The target was a bacterial PqqD family protein.

Target sequence: MAKENIYRKKDEIVARKIADETILVPIRGKLADMQRIFSLNPVADFIWTQLEKETPVEKILSLMIDEFDVEEKKAEEDLLELIDDFLTENLIEKVA

Starting binder sequence: MTEEEKKEVAKEIKEAIKKINELYEEAEEGGDVEEVKEKIEDILAGLYEMAEGYEDALEVVKDLEENFERFKNQ

Co-folded model of the target and the binder:
Amino acid sequence: MAKENIYRKKDEIVARKIADETILVPIRGKLADMQRIFSLNPVADFIWTQLEKETPVEKILSLMIDEFDVEEKKAEEDLLELIDDFLTENLIEKVA
Amino acid sequence: MTEEEKKEVAKEIKEAIKKINELYEEAEEGGDVEEVKEKIEDILAGLYEMAEGYEDALEVVKDLEENFERFKNQ
Repeated sequence: MAKENIYRKKDEIVARKIADETILVPIRGKLADMQRIFSLNPVADFIWTQLEKETPVEKILSLMIDEFDVEEKKAEEDLLELIDDFLTENLIEKVA
Repeated sequence: MTEEEKKEVAKEIKEAIKKINELYEEAEEGGDVEEVKEKIEDILAGLYEMAEGYEDALEVVKDLEENFERFKNQ
């Protein structure tokens, strides 16, 4: 996965905050295969928020390290894994 | 409402979401769709009662219900 890639949220996903977590609910548009509802911890929520701005992955990594004071290699592994999860669940798409 | 009460409501909503996801998967895999609908309706009714007075939680429950309406109308 190239670090200069840019991803964006699908229009069909509504995000709501409750307590310290964000809930992603697919309720807009017609997505016959999107019924799953997701809960994001604070780190995942931070990353999800950056995708609204169409920020390149490498920039998101830098922001993540600054925000959470996490070791760079670990942060990169976690970020790329999360992006892959979002893609697999059809929550985001690569910007063409 | 106290912070502890809010945390408990949030916990119940997350547990309900897990159950709802499992029920959707059961229906997708050939399970009894009408039974799944009834179980989810019961879950949502309970969530509405529990979330009363907690506006952020009520917004989530309303979104869950709208998500369910898409399922029911398939």

All structures were computer models, and every effect on binding was predicted from them rather than measured.

## Round 1: E66N and F71L

With E66N and F71L in helix 3, the binder was predicted to grip the target about as tightly as the starting design, which remained the template, the best design so far. Binder E66 had rested against target I27, whereas the shorter asparagine found no steady partner. Position 71 traded a glancing contact with target Q35 for one with target L31, and binder Y24 left target Q35. These contacts appeared dispensable.

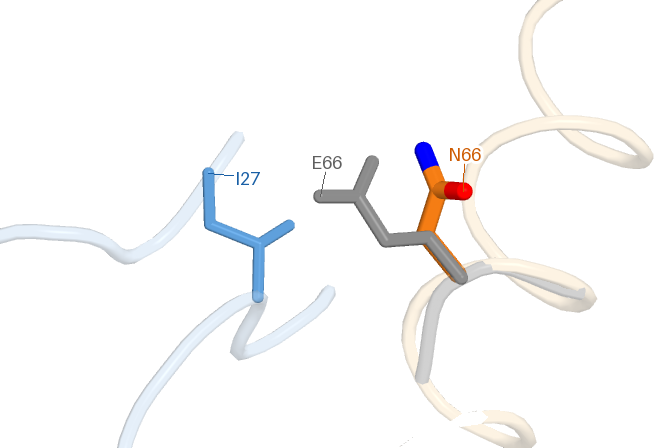
E66N beside target I27, with the old side chain in gray, the new one in orange and the target in blue. Only one of the repeated predictions is pictured each time, with dashes for its possible hydrogen bonds; the text goes by what most predictions agree on, which may be fewer bonds.

## Round 2: Y54F and L64Y

Y54F with L64Y was predicted to reduce affinity, and the pair was dropped. In the template, loop residue Y54 lay against target I18, and L64 in helix 3 against target I37. The variant could not be placed reliably, so its contacts were unknown. Tyrosine may have been too bulky and polar for the leucine's hydrophobic site, although the hydroxyl lost at 54 could also have mattered.

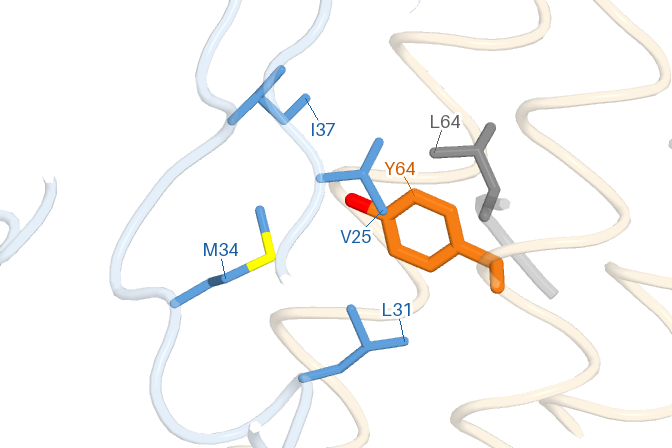
L64Y with target V25, L31, M34 and I37.

## Round 3: D63K and E66D

Benchmarked against the template, the D63K and E66D variant ranked far lower for predicted binding and was discarded. On binder helix 3, D63 had touched target V25 and formed a salt bridge with target R16, while E66 had met target I27. No dependable binding mode emerged. A long, positive lysine beside the target's arginine plausibly brought crowding and repulsion, but its effect could not be separated from that of E66D.

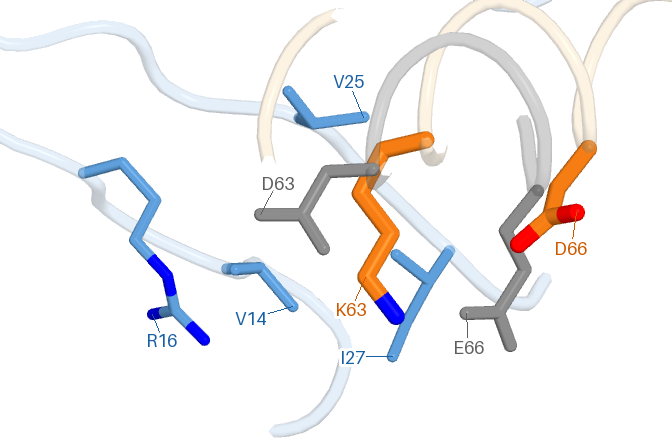
D63K and E66D with target V14, R16, V25 and I27.

## Round 4: E59Y and D63F

Once E59Y and D63F were made, the binder was expected to hold the target more loosely, so the template stood. Both helix 3 acids had been near target R16, with E59 grazing it and D63 pairing with its charge. The variant's placement was uncertain. Aromatic rings may have needed more room than this part of the target offered.

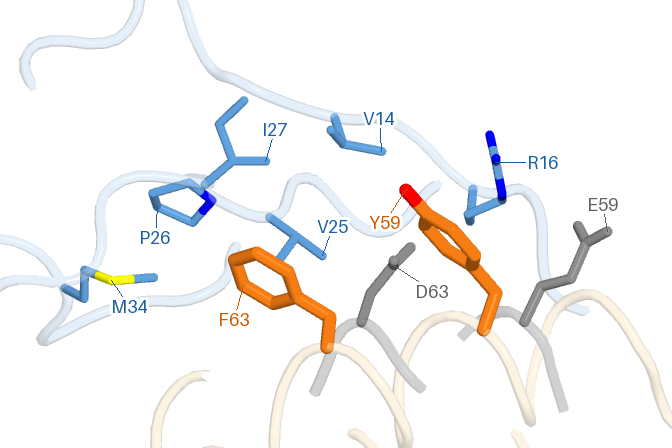
D63F and E59Y with target V14, R16, V25, P26, I27 and M34.

## Round 5: N21M and E59D

The prediction for N21M with E59D was affinity-neutral, and neither was kept. In binder helix 1, N21 had contacted target R36 and I37 and hydrogen-bonded to the latter's backbone. Methionine gave up that bond but also reached target M34 and Q35, while D59 in helix 3 settled against target R16. The binder shifted, bringing its Y24 onto target L31 and taking its I17 off target I23. Gains and losses may have cancelled.

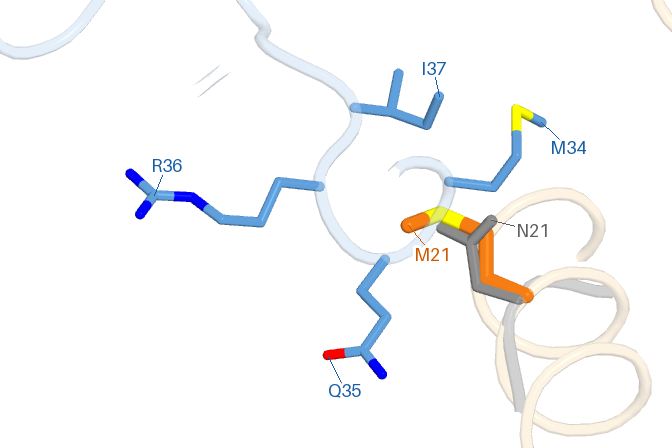
N21M with target M34, Q35, R36 and I37, the old binder superimposed on the new pose.

## Round 6: N21Y, R70H and F71N

The variant carrying N21Y, R70H and F71N ranked level with the template for predicted binding and was not adopted. The pose moved again, and binder Y21 met target L31 and Q35 instead of R36 and I37. In helix 3, H70 lay against target R28, without the arginine's hydrogen bonds to the backbone of target P26 and L31, while N71 bonded to the backbone of target G29. The target seemed to accept an alternative arrangement here.

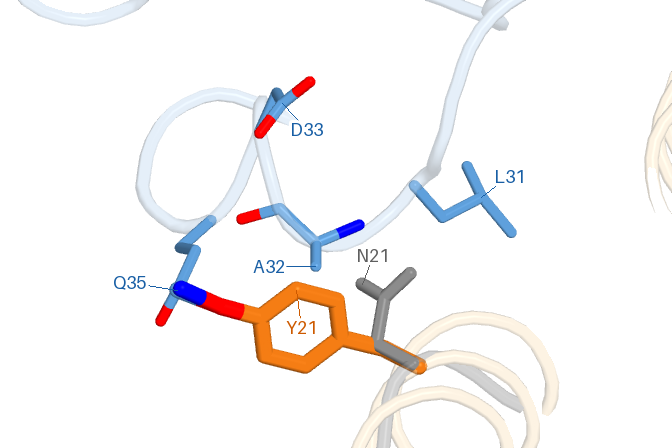
N21Y with target L31, A32, D33 and Q35, the old binder superimposed on the new pose.

## Round 7: I17L and R70A

After I17L and R70A, the modelled grip was about the same, leaving the template in place. In helix 1, leucine preserved the isoleucine's hydrophobic contacts with target I23 and I37. Alanine at 70 lost the arginine's hydrogen bonds and only brushed target A32 and Q35. Either those bonds contributed little overall, or new contacts, including binder L64 against target V25, made up for them.

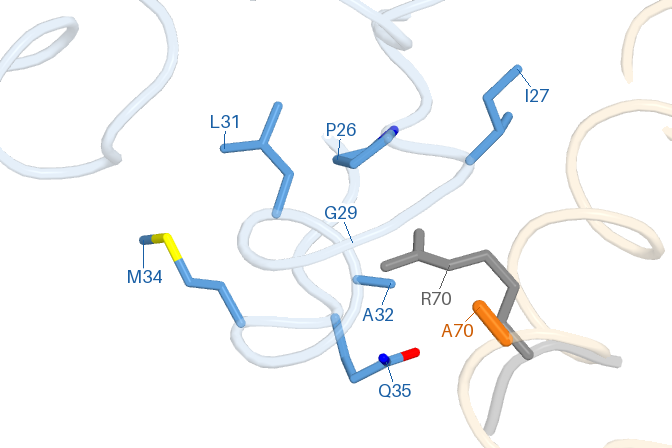
R70A with target P26, I27, G29, L31, A32, M34 and Q35.

## Round 8: K14Y and I17F

K14Y with I17F was computed to be strongly affinity-reducing and was rejected. On binder helix 1, K14 had formed a salt bridge with target E21, and I17 had fitted against target I23 and I37. The model gave no trustworthy pose for the variant. Loss of the charge pair, a rigid ring in a site suited to aliphatic side chains, or both could have been responsible.

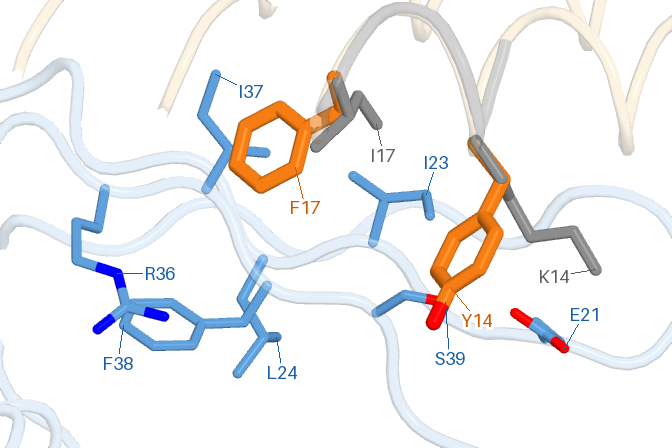
I17F and K14Y overlaid on the earlier design's pose, near target E21, I23, R36 and I37.

## Round 9: Y24T, A57M and D63Q

Compared with the template, the Y24T, A57M and D63Q variant ranked far lower for predicted binding and went no further. Binder Y24 in helix 1 had leaned on target Q35, A57 in helix 3 had skimmed target I18, and D63 had engaged target R16 and V25. Without a reliable pose, the cause stayed open. Threonine may have been too short, or the longer side chains at 57 and 63 hard to accommodate.

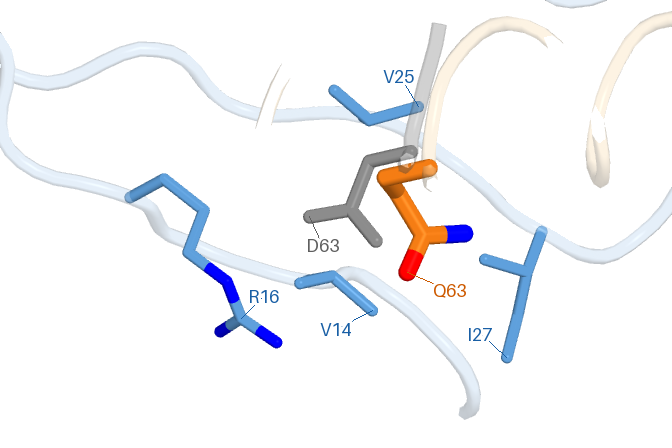
D63Q with target V14, R16, V25 and I27.

## Round 10: A57E and N67D

With A57E and N67D in helix 3, the binder was predicted to grip more loosely, and the template was retained. Binder N67 had sat against target V25 and I37 and hydrogen-bonded to the backbone of target P26. The new contacts could not be established. Aspartate cannot donate that bond, and both changes put negative charge near hydrophobic surface, including target I18 beside position 57, where shedding water would probably be costly.

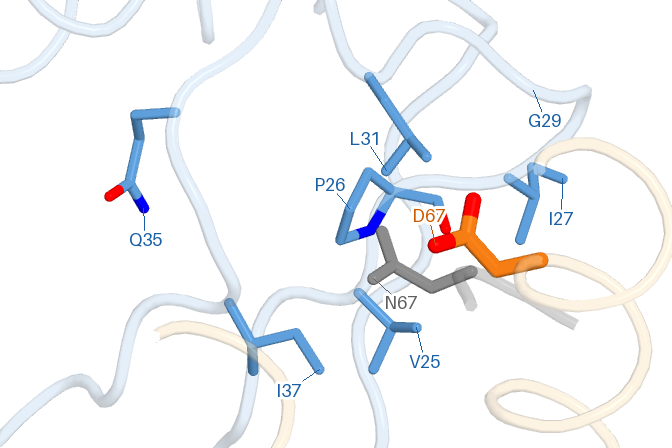
N67D with target V25, P26, I27, G29, L31, Q35 and I37.

## Round 11: D56P and N67L

D56P with N67L was predicted to enhance affinity, and this variant became the template. Binder L67 gave up the bond to target P26 but kept target V25 and I37 and added target I27 and A32, suggesting that hydrophobic contact could replace the polar link. P56 lightly touched target K17 and I18 and may have steadied the start of helix 3, where proline is well tolerated. Binder I13 also gained target I18, while Y54 left that residue and bonded to the backbone of target A19. Neither change was tested alone.

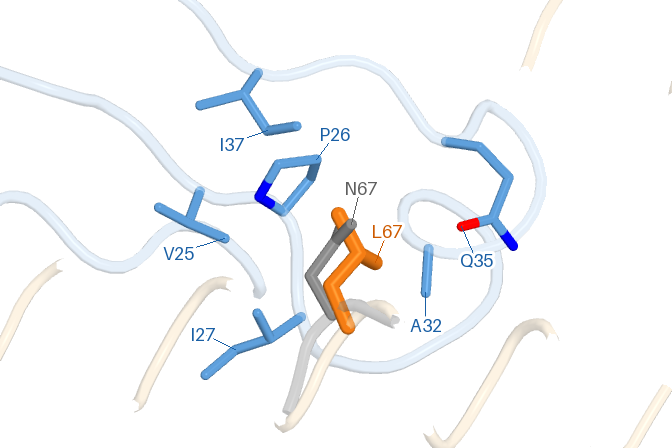
N67L with target V25, P26, I27, A32, Q35 and I37.

## Round 12: E59D and Q74R

Against the new template, the E59D and Q74R variant ranked about equally for computed binding and was set aside. Binder D59 made fuller contact with target R16. At the binder's C terminus, Q74 had hydrogen-bonded to target D33, and arginine bonded to that residue's backbone. Binder R70 also gained a salt bridge to target D33. Competition from water may have limited the value of these polar contacts.

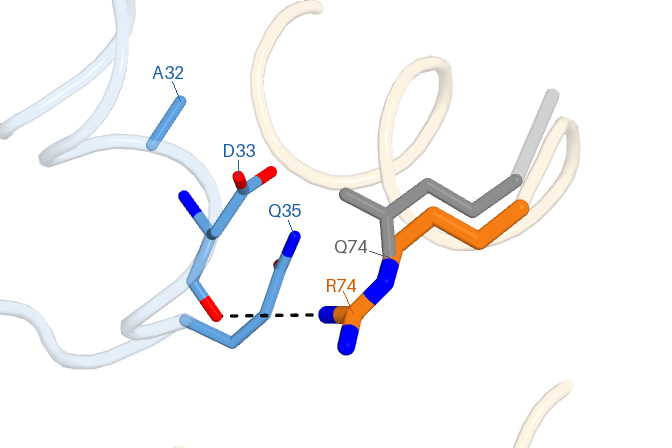
Q74R with target A32, D33 and Q35.

## Round 13: D63A and L67Q

Once D63A and L67Q were made, the binder was expected to grip more tightly than the template, and both were carried forward. Binder A63 lost the salt bridge to target R16 and nestled against target V14 and V25, a nonpolar patch suited to a methyl group. Q67 retained contact with target V25 and I37 while hydrogen-bonding to the backbone of target P26 and Q35, apparently combining leucine's reach with an amide's bonding. Binder L64 also gained target V25. The credit could not be divided, but the salt bridge at 63 was evidently not essential.

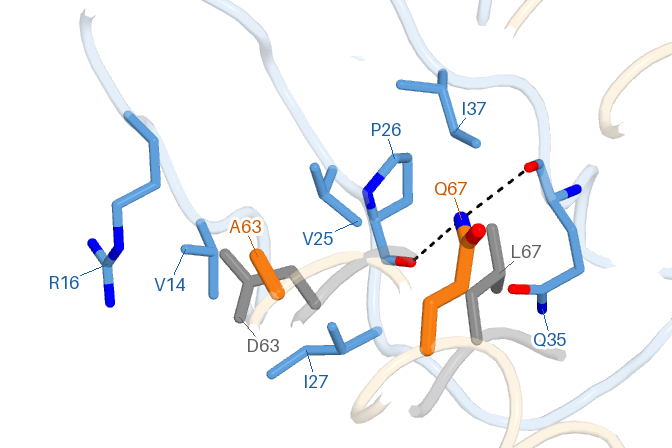
L67Q and D63A with target V14, R16, V25, P26, I27, Q35 and I37.

## Round 14: N21W and A63W

The prediction for N21W with A63W was a large loss of affinity, and both were discarded. Binder N21 had bonded to the backbone of target I37, and A63 had sat close to target V14 and V25. No convincing pose was found. Since larger residues had been tolerated at 21, crowding at 63 seemed the likelier cause, though either tryptophan could have contributed.

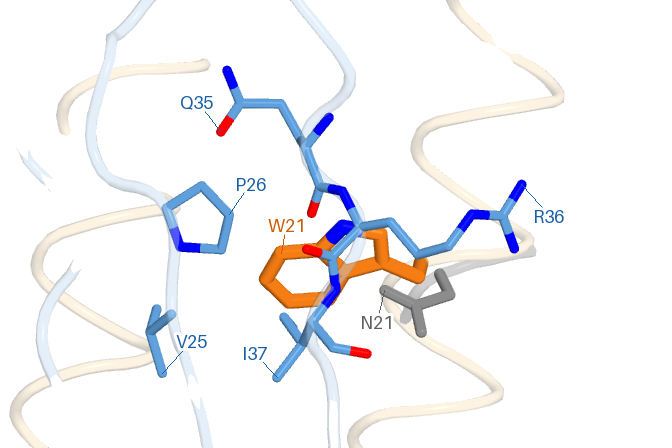
N21W overlaid on the earlier design's pose, with target V25, P26, Q35, R36 and I37.

## Round 15: A51S and R70V

Benchmarked against the template, the A51S and R70V variant ranked higher for predicted binding and replaced it. Position 51 in helix 2 had no stable target contact before or after. Binder V70 stayed against target I27 but lost the arginine's backbone bond there and its contact with target G29, while binder Q67 lost its bond to the backbone of target Q35. The contacts did not explain the gain, though a compact nonpolar residue may have suited target I27.

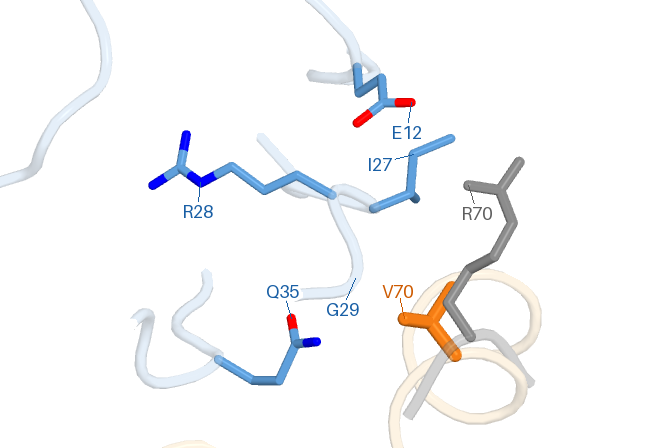
R70V with target E12, I27, R28, G29 and Q35.

## Round 16: I13M and A63G

With I13M and A63G, the modelled grip was far looser, so the template stood. Position 13 in helix 1 only grazed target I18 with either side chain. Glycine at 63 reduced the alanine's packing against target V14 and V25 to a faint touch, and new contacts from binder E59 and V60 to target R16 did not compensate. Removing the methyl group probably left a gap and made helix 3 more flexible, although I13M could not be ruled out.

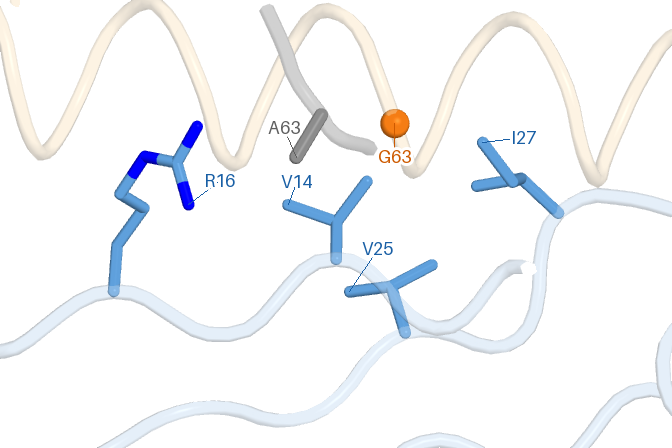
A63G with target V14, R16, V25 and I27.

## Round 17: Y54R, E59F and F71A

Together, Y54R, E59F and F71A were computed to be affinity-reducing and were not kept. Binder R54 lost the tyrosine's contact with target I18, and F59 lost the salt bridge that E59 made with target R16 in this template. A71 sat against target L31 and Q35, with a backbone-to-backbone hydrogen bond to the former, and helix 1 gained contacts with target L31 and A32. The losses around target R16 and I18 apparently outweighed these additions.

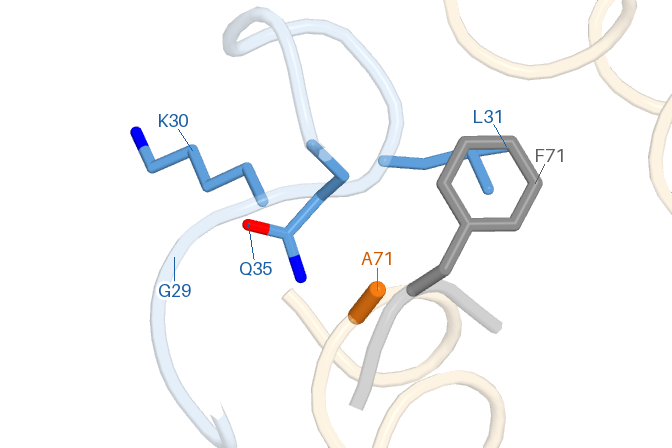
F71A with target G29, K30, L31 and Q35.

## Round 18: K7R, K18D and D42N

The K7R, K18D and D42N variant ranked above the template for predicted binding, and all three changes were adopted. Positions 7 and 18 in helix 1 and 42 in helix 2 had no persistent target contact before or after, so the contacts offered no explanation. An indirect effect on the binder's fold or charge distribution was possible.

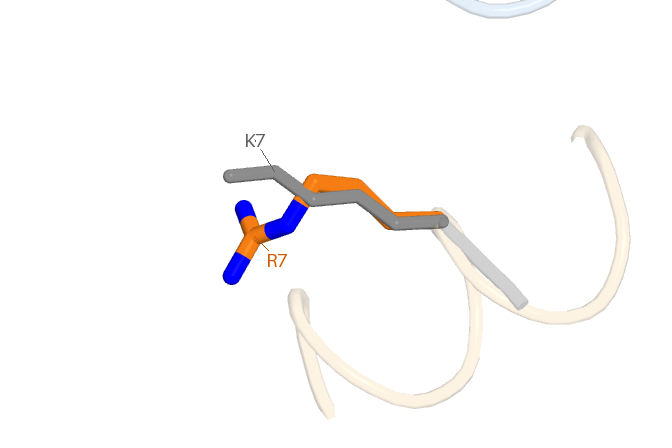
K7R, with no target residue near enough to be drawn.

## The resulting design

The round 18 variant was the best overall and ranked far above the start for predicted binding. It carried K7R, K18D, D42N, A51S, D56P, D63A, N67Q and R70V, and its interface was modelled with confidence.

Final binder sequence: MTEEEKREVAKEIKEAIDKINELYEEAEEGGDVEEVKEKIENILAGLYEMSEGYEPALEVVKALEEQFEVFKNQ

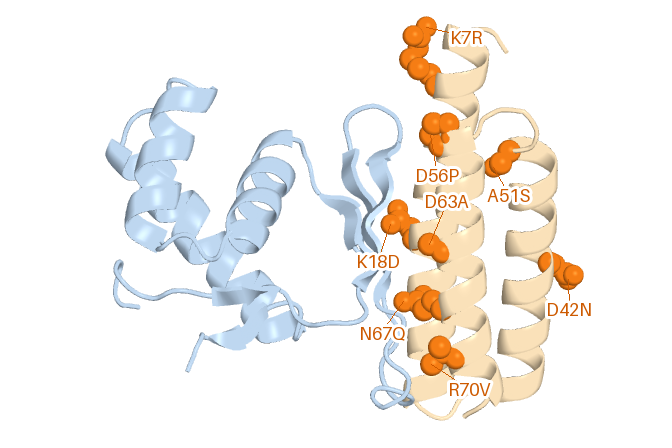
The final complex, with the target in pale blue, the binder in pale orange and side chains that differ from the start as orange spheres.

## What the predictions favored

The predictions favored covering the target's hydrophobic strand residues V14, I18, I23 and V25, and its loop residue I37, with nonpolar side chains of modest size. Binder A10, I17, I20, V60, A63 and L64 supplied these, helped by loop residue Y54. Because changes always came in groups, preferences at single positions remained inferences.

Binder position 63 looked the most demanding. Alanine was favored and aspartate workable, while every variant with glycine, lysine, glutamine, phenylalanine or tryptophan there fared worse. Position 67 favored an uncharged side chain reaching target V25 and I37, and the final glutamine also hydrogen-bonded to target Q35 and the backbone of target P26 and R36.

Around this core, the best model held salt bridges from binder K14 to target E21 and from binder E59 to target R16. Binder N21 bonded to the backbone of target I37, and binder Y24 lay against target Q35 and I37. Binder positions 21, 70 and 71 accepted several substitutions, and extra contacts with the target's L31 to D33 stretch brought no dependable benefit. The predictions disfavored variants with aromatic rings at binder positions 17, 59, 63 or 64, or with new charges at 54, 57 or 67, next to the target's hydrophobic surface.